# A nanobody against a helical surface of a plant 14-3-3 protein

The surface covered by this nanobody was a mostly helical patch of a 14-3-3 domain-containing protein from Euphyllophyta, with hydrophobic side chains set among polar and charged ones. All structures and outcomes here were computed, and none was measured in an experiment.

Target sequence: MEDPSRDANVYMAKLAEQAERYEEMVDYMEKVVKCSGEELTVEERNLLSVAYKNIVGSRRASWRIVSSIEQKEESKGNDEHVGLIRDYRIKVEGELSNICQNILSLLDSHLIPSAASHESKVFYLKMKGDYHRYLAEFKTGAERKEAAENTLLAYKSAQVIYFFYIMYMLLL

Starting nanobody: QVQLVESGGGLVQVGGSLRLSCVVSGSITFTQPIGWYRQAPGKRREMVADISYRGYAKYAGSVKGRFTISRDNAKKTSYLQMNNVKPEDTGVYYCRLKDWRDYWGQGTQVTVSS

Backbone model:
Amino acid sequence: MEDPSRDANVYMAKLAEQAERYEEMVDYMEKVVKCSGEELTVEERNLLSVAYKNIVGSRRASWRIVSSIEQKEESKGNDEHVGLIRDYRIKVEGELSNICQNILSLLDSHLIPSAASHESKVFYLKMKGDYHRYLAEFKTGAERKEAAENTLLAYKSAQVIYFFYIMYMLLL
Amino acid sequence: QVQLVESGGGLVQVGGSLRLSCVVSGSITFTQPIGWYRQAPGKRREMVADISYRGYAKYAGSVKGRFTISRDNAKKTSYLQMNNVKPEDTGVYYCRLKDWRDYWGQGTQVTVSS
Repeated sequence: MEDPSRDANVYMAKLAEQAERYEEMVDYMEKVVKCSGEELTVEERNLLSVAYKNIVGSRRASWRIVSSIEQKEESKGNDEHVGLIRDYRIKVEGELSNICQNILSLLDSHLIPSAASHESKVFYLKMKGDYHRYLAEFKTGAERKEAAENTLLAYKSAQVIYFFYIMYMLLL
Repeated sequence: QVQLVESGGGLVQVGGSLRLSCVVSGSITFTQPIGWYRQAPGKRREMVADISYRGYAKYAGSVKGRFTISRDNAKKTSYLQMNNVKPEDTGVYYCRLKDWRDYWGQGTQVTVSS
């Protein structure tokens, strides 16, 4: 018999997705990830991915809009508005940083260590690369360089595993 | 894992002063606005003050000129300096950090006595 709380959280994550309540969808899927240490099923893995893609995607879109308006107000010399917009952009960047940190922590502490198959490892390493890439979109200086390096490391790790798996299958 | 812990509440006489602190701990980038809310018995929780990362503060009309909000970004801490307190300032004071998740402290009691 499956853990009833795990099944309930998966059901609620699906319901939250249909209702377009993606922050709640993430909360339900985090409970699934942290439950008992078992590997996620393919369905559960996809639900987690969809949830995070939606919450980060909305903030990435917001960041682009706010940054564009900031540049326009700067060019007009509208210093009072620039100050307000800058505070708002910092708020959006903070949300982006914290979302990315949250999923990267889950990947490093739970998802990657528990991945048994080459397919699961590749999926999670690609995901790790994606969220480091999103950090690099708005970070600057040393933080941007670090995020870019971590993006490449994660994608290369996924590529190496995928390549060896394909070569092994071809030799059969 | 993110926690907000208020401190500095207690008994204060009308016209007196009190300083509240909210320490944010856990794995979080402390760039969000942080705010103070209060709840008197039988009333709804209401905003008192809010401060952005860069220091832009907003106040409820009932506390303007008497309360000052500040933050120390290096210590991940917010302060609420309450001056010239009134009986209607009595209540439980909560700090709030509105990130992509909504974080609240457990609150600290402030009692204004005559």

Numbering runs sequentially along each chain and follows no antibody scheme. Each variant was built on, and compared with, the best design so far, called the incumbent.

## Variant 1

The substitutions were T31R and P33D in CDR1, and W100N and R101S in CDR3. Binder Thr31 had grazed the target, and Pro33 had rested on target Lys91. Trp100 had packed against target Val26, Ile55, Asn98, Ile99 and Asn102, while Arg101 had formed salt bridges with target Asp27 and Glu30.

In short, predicted binding was far worse. No reliable pose emerged, plausibly because a large hydrophobic contact and two charge pairs were removed together.

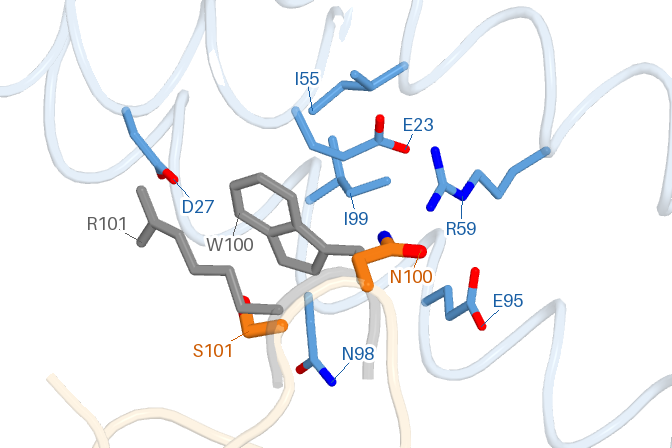
W100N and R101S overlaid on the earlier pose near target Asp27, Ile55 and Ile99, with old side chains gray, new ones orange and target residues blue. Each close-up shows one of several predicted models, with close polar atoms joined by dashes; the discussion ignores those that don't recur across predictions.

## Variant 2

T29E replaced a threonine that had hydrogen-bonded to target Asn98, and Y56T replaced a CDR2 tyrosine that had lain against target Leu84.

With these substitutions, predicted binding went up, and the variant became the incumbent. Binder Glu29 kept a backbone hydrogen bond to target Asn98, bonded to Ser97 and formed a salt bridge with Lys139, although it lay near the like-charged Glu143. Binder Thr56 hydrogen-bonded to target Asp87. Either residue's new polar contacts could explain the gain.

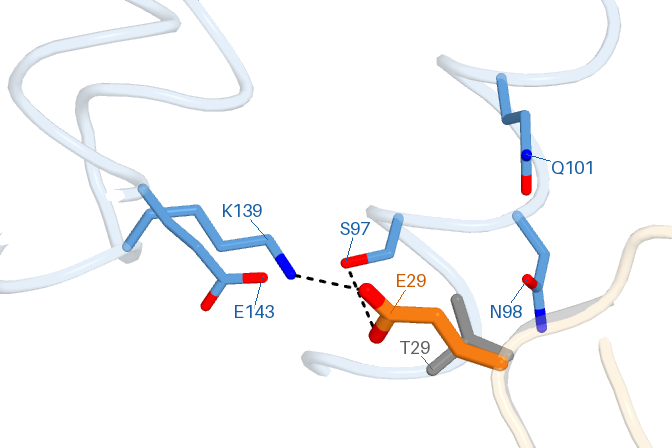
T29E beside target Ser97, Asn98, Lys139 and Glu143.

## Variant 3

E29D, Q32N and R54T shortened three side chains. Binder Glu29 had paired with target Lys139, and Gln32 had bonded to the backbone of target Lys91. Arg54, in CDR2, had formed a salt bridge with target Asp87 and contacted Gly83 and Ile90.

The modelled interaction suffered badly. The nanobody could not be placed with confidence, so no contacts were available to explain the loss.

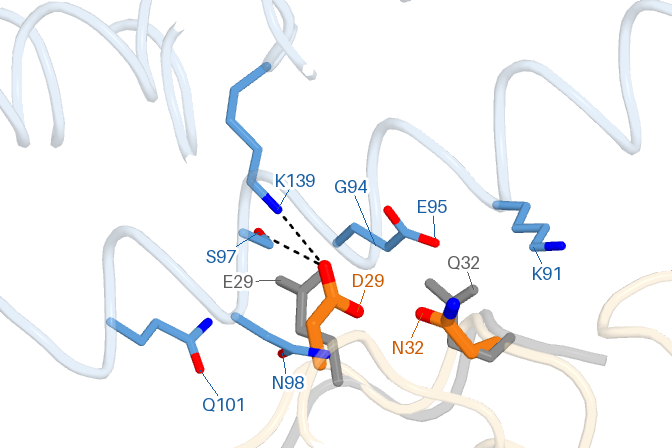
E29D and Q32N with target Lys91, Asn98 and Lys139.

## Variant 4

This variant combined P33Y, Y53F, R54N and W100H. Binder Pro33 had touched target Lys91, Tyr53 and Arg54 had shared target Ile90, and Trp100 had covered target Val26, Ile55 and Ile99.

In silico, the set lowered affinity sharply. Binder Tyr33 and Phe53 kept their predecessors' packing, but Asn54 made only a hydrogen bond to target Asp87. His100 bonded to target Asn102 and no longer reached Val26 or Ile55. The smaller, more polar ring probably covered that hydrophobic patch less well.

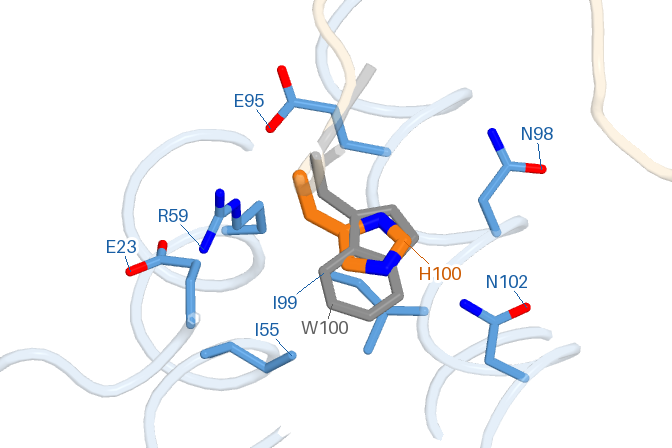
W100H among target Ile55, Asn98, Ile99 and Asn102.

## Variant 5

E29D, T31S and Q32N all fell in CDR1. Binder Glu29 had engaged target Ser97, Asn98 and Lys139, Thr31 had skimmed target Ile90 and Gly94, and Gln32 had held target Lys91.

Summed up briefly, the prediction was much worse. No trustworthy pose was found, leaving it unexplained why three conservative substitutions cost so much in this background.

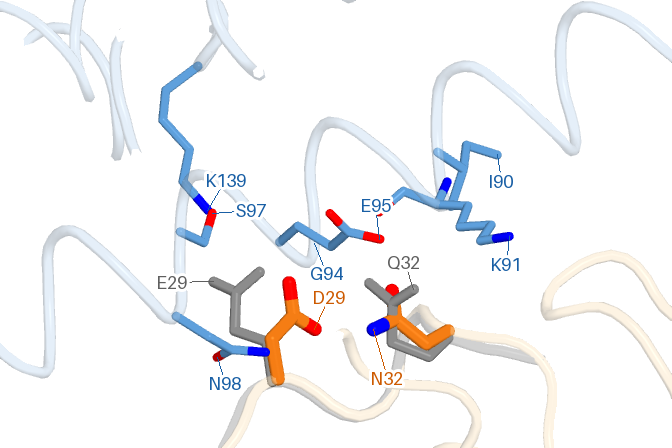
E29D and Q32N overlaid on the earlier pose, near target Lys91, Ser97 and Lys139.

## Variant 6

I28Q, T56N, D99H and W100V spanned all three CDRs. Binder Ile28 had brushed target Asn98, and Thr56 had bonded to target Asp87. Asp99 had packed against target Glu95 and bonded to Asn98, while Trp100 had covered the hydrophobic patch.

Making these substitutions sent predicted binding steeply down, with no dependable pose. Valine is hydrophobic but much smaller than tryptophan, so lost coverage was one plausible cause.

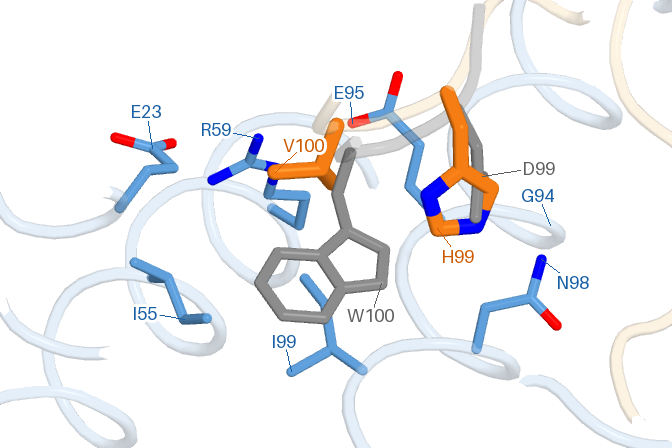
W100V and D99H overlaid on the earlier pose, near target Ile55, Glu95 and Asn98.

## Variant 7

T31G and S52G removed side chains that had only grazed the target, while D99L replaced the aspartate bonded to target Asn98.

The computed interaction suffered. Binder Leu99 packed against target Gly94 and Asn98 without the hydrogen bond, and Glu29 lost its backbone bond to the same asparagine. Binder Ser27 gained a bond to target Glu143. Leucine may have suited its polar surroundings poorly, and the glycines may have loosened the loops.

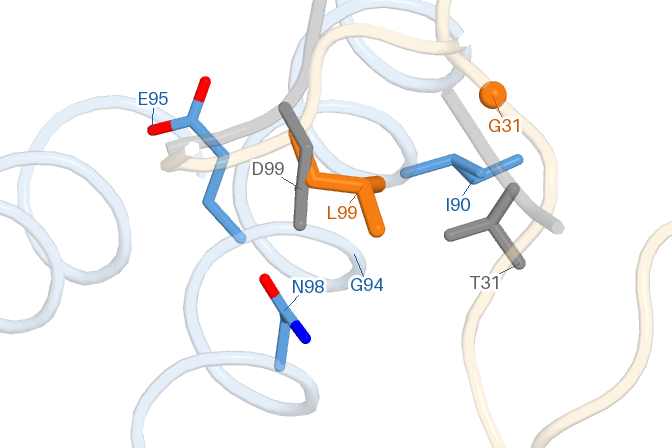
D99L and T31G with target Ile90, Gly94, Glu95 and Asn98.

## Variant 8

I28T and D99Q changed two neighbours of target Asn98, which binder Ile28 had touched lightly and Asp99 had hydrogen-bonded.

In silico, the pair reduced affinity. Binder Thr28 bonded to target Asn98 and Gln101, but Gln99 merely packed against that asparagine, and binder Glu29 lost its backbone bond to it. The new hydrogen bonds apparently did not make up for those displaced.

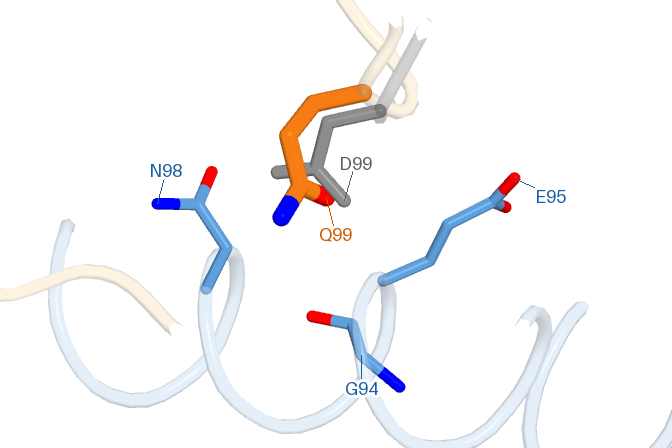
D99Q beside target Gly94, Glu95 and Asn98.

## Variant 9

The substitutions were S27Q, T31S, Q32N and D99S. Binder Ser27 and Thr31 had made marginal contacts, Gln32 had bonded to the backbone of target Lys91, and Asp99 had lain against target Glu95 and Asn98.

In a word, the prediction was better, and all four were carried forward. Binder Asn32 hydrogen-bonded to target Asn98 and the backbones of Lys91 and Glu95, and packed against Gly94. Binder Ser99 kept the bond to target Asn98, while Gln27 and Ser31 stayed peripheral. Q32N had also appeared in variants 3 and 5, so the small, neutral Ser99 may have helped Asn32 settle against the helix.

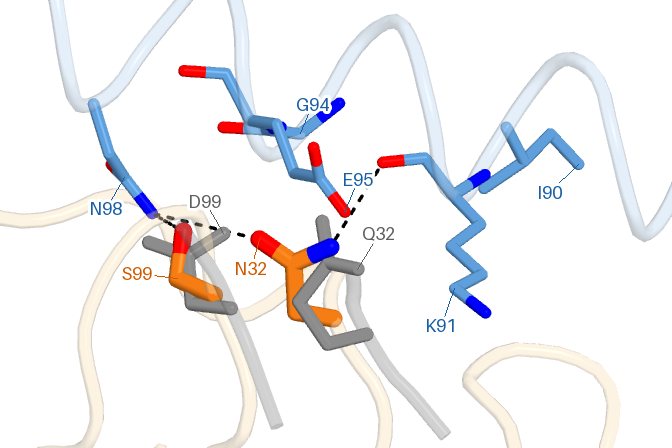
Q32N and D99S with target Lys91, Gly94, Glu95 and Asn98.

## Variant 10

S31N, R54K, W100M and R101H came next. Binder Ser31 had hardly met the target, Arg54 had paired with target Asp87, Trp100 had covered the hydrophobic patch, and Arg101 had bridged target Asp27 and Glu30.

With this set, predicted binding fell heavily, and no pose was convincing. Methionine lacks the broad indole ring and histidine is mostly uncharged, so CDR3 probably lost both packing and charge pairing.

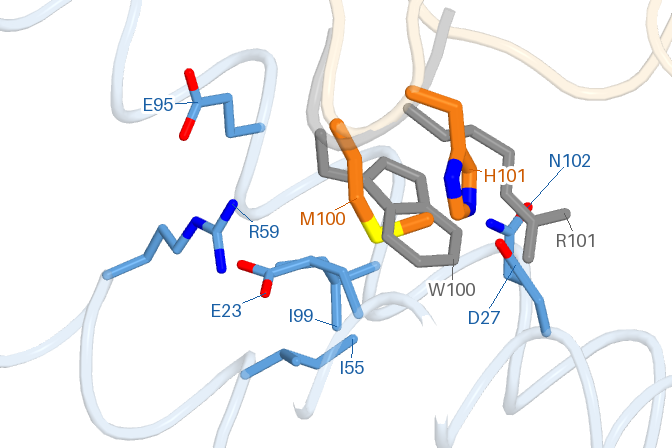
W100M and R101H near target Asp27, Ile55 and Ile99.

## Variant 11

This variant carried E29D, P33Q and D102E. Binder Glu29 had paired with target Lys139 while lying close to Glu143. Pro33 had rested on target Lys91, and binder Asp102 had made no lasting contact.

The modelled interaction benefited, and the variant became the incumbent. Binder Asp29 kept the contacts with target Ser97, Asn98 and Lys139 but no longer sat near Glu143, suggesting that the shorter acid eased repulsion. Gln33 and Glu102 made no stable contacts. Binder Ile28 gained a backbone bond to target Gln101, while Asn32 lost its bond to target Asn98.

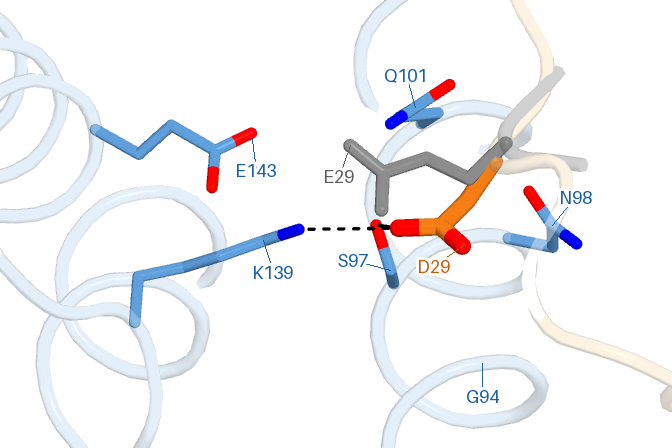
E29D with target Ser97, Asn98, Lys139 and Glu143.

## Variant 12

I28F, Y53R, T56I and S99G were made together. Binder Ile28 had contacted target Asn98 and Gln101, Tyr53 had leaned on target Ile90, Thr56 had grazed target Asp87, and Ser99 had bonded to target Asn98.

In silico, affinity dropped greatly. Binder Phe28 and Arg53 preserved the old contacts, but Ile56 and Gly99 held none, and Asn32 lost its grip on target Lys91, Gly94 and Glu95. This fitted the idea that Ser99 supported Asn32, without proving it.

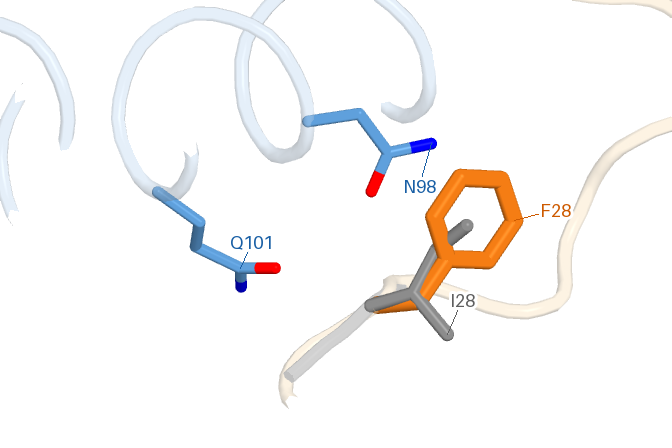
I28F beside target Asn98 and Gln101.

## Variant 13

The substitutions were D29N, S99D, W100P and R101Y. Binder Asp29 and Arg101 had supplied salt bridges, Ser99 had bonded to target Asn98, and Trp100 had lain across the hydrophobic patch.

Put briefly, predicted binding was far worse, and no credible pose remained. Lost charge pairs and lost aromatic packing were both likely causes, and proline may also have distorted CDR3.

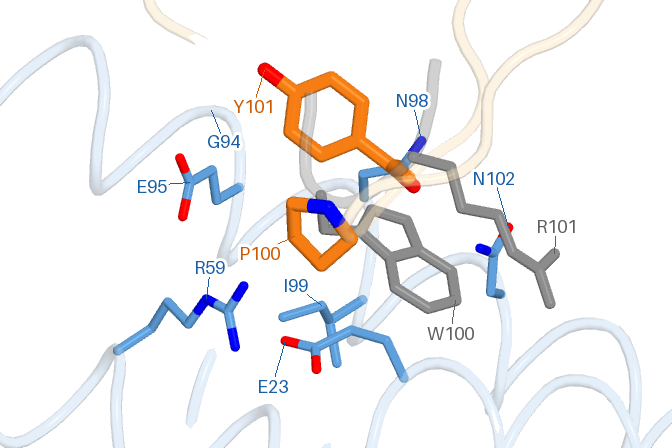
W100P and R101Y near target Glu95, Ile99 and Asn102.

## Variant 14

D29E lengthened the acid paired with target Lys139, and S99L replaced the serine bonded to target Asn98.

With both in place, expected binding went far down. Binder Glu29 kept the salt bridge but again approached target Glu143. Leu99 packed against target Asn98 without a hydrogen bond, and binder Asn32 lost its bond to target Glu95. Renewed repulsion and a thinner hydrogen-bond network probably both contributed.

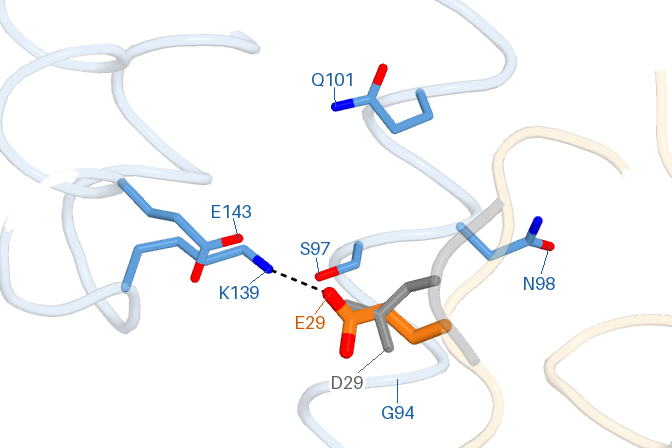
D29E with target Ser97, Lys139 and Glu143.

## Variant 15

D29S, S31T and S99T each introduced a hydroxyl-bearing residue. Binder Asp29 had engaged target Ser97, Asn98 and Lys139, Ser31 had been marginal, and Ser99 had bonded to target Asn98.

The predicted interaction suffered severely. Binder Ser29 kept only the backbone bond to target Asn98, Thr31 stayed marginal, and Thr99 made no hydrogen bond. The missing salt bridge probably mattered, and threonine's extra methyl may have fitted poorly at position 99.

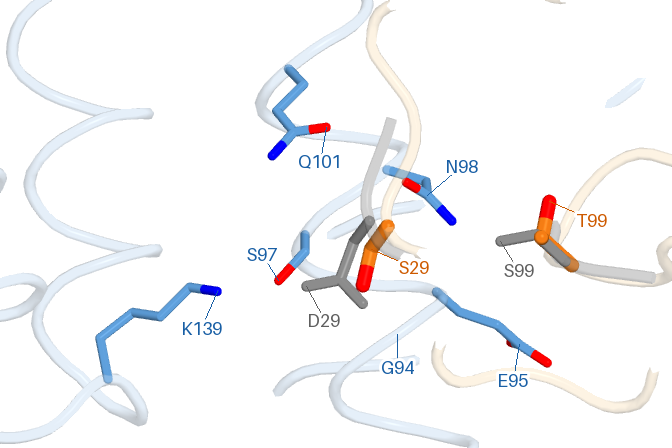
D29S and S99T with target Ser97, Asn98 and Lys139.

## Variant 16

This variant combined S52G, R54T and K98N. Binder Ser52 and Lys98 had made no persistent contact. Arg54 had paired with target Asp87 and packed against Ile90 and the like-charged Arg86.

In silico, affinity was about unchanged, and the incumbent stayed. Binder Thr54 hydrogen-bonded to target Asp87, while the other two positions still lacked steady contacts. Relief from repulsion may have offset the lost salt bridge.

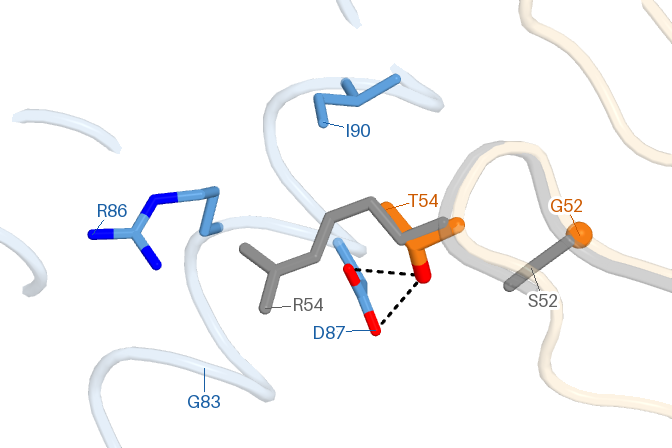
R54T and S52G near target Arg86, Asp87 and Ile90.

## The best design

Variant 11 was the best overall, with predicted binding far better than the start. It carried S27Q, T29D, T31S, Q32N, P33Q, Y56T, D99S and D102E, accumulated through variants 2, 9 and 11.

Final nanobody: QVQLVESGGGLVQVGGSLRLSCVVSGQIDFSNQIGWYRQAPGKRREMVADISYRGTAKYAGSVKGRFTISRDNAKKTSYLQMNNVKPEDTGVYYCRLKSWREYWGQGTQVTVSS

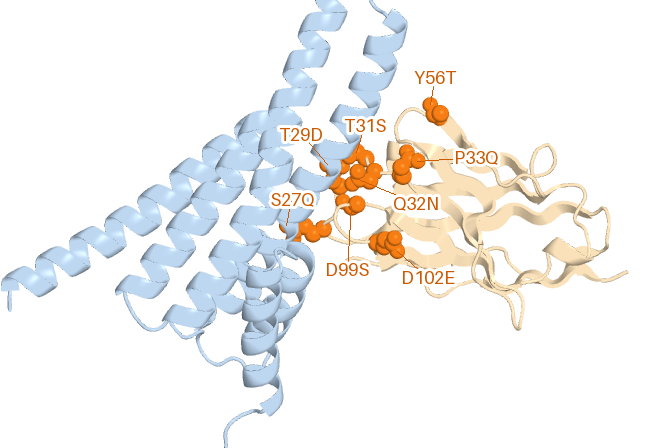
The final complex, with the target pale blue, the binder pale orange and side chains that differ from the start as orange spheres.

## What the predictions favored

Because substitutions always came in groups, preferences at single positions remained inferences. In CDR3, the predictions favored a large aromatic, Trp100, over target Val26, Ile55 and Ile99, and a positive Arg101 against target Asp27 and Glu30. Every variant lacking the tryptophan fared far worse, although the arginine was never changed without it.

In CDR1, they favored an acid at binder position 29 to pair with target Lys139, preferably aspartate, which stayed clear of target Glu143. They also favored Asn32 against the target's helix backbone, together with a small, polar Ser99 bonded to target Asn98. Context mattered here, since all three substitutions of variant 5 ended up in the best design.

CDR2 appeared more tolerant. Binder Tyr53 packed against target Ile90, and either arginine or threonine at position 54 could engage target Asp87.

The predictions argued against shrinking binder Trp100, removing the charge at position 29 or 101, and pairing Asn32 with glycine or anything bulkier than serine at position 99.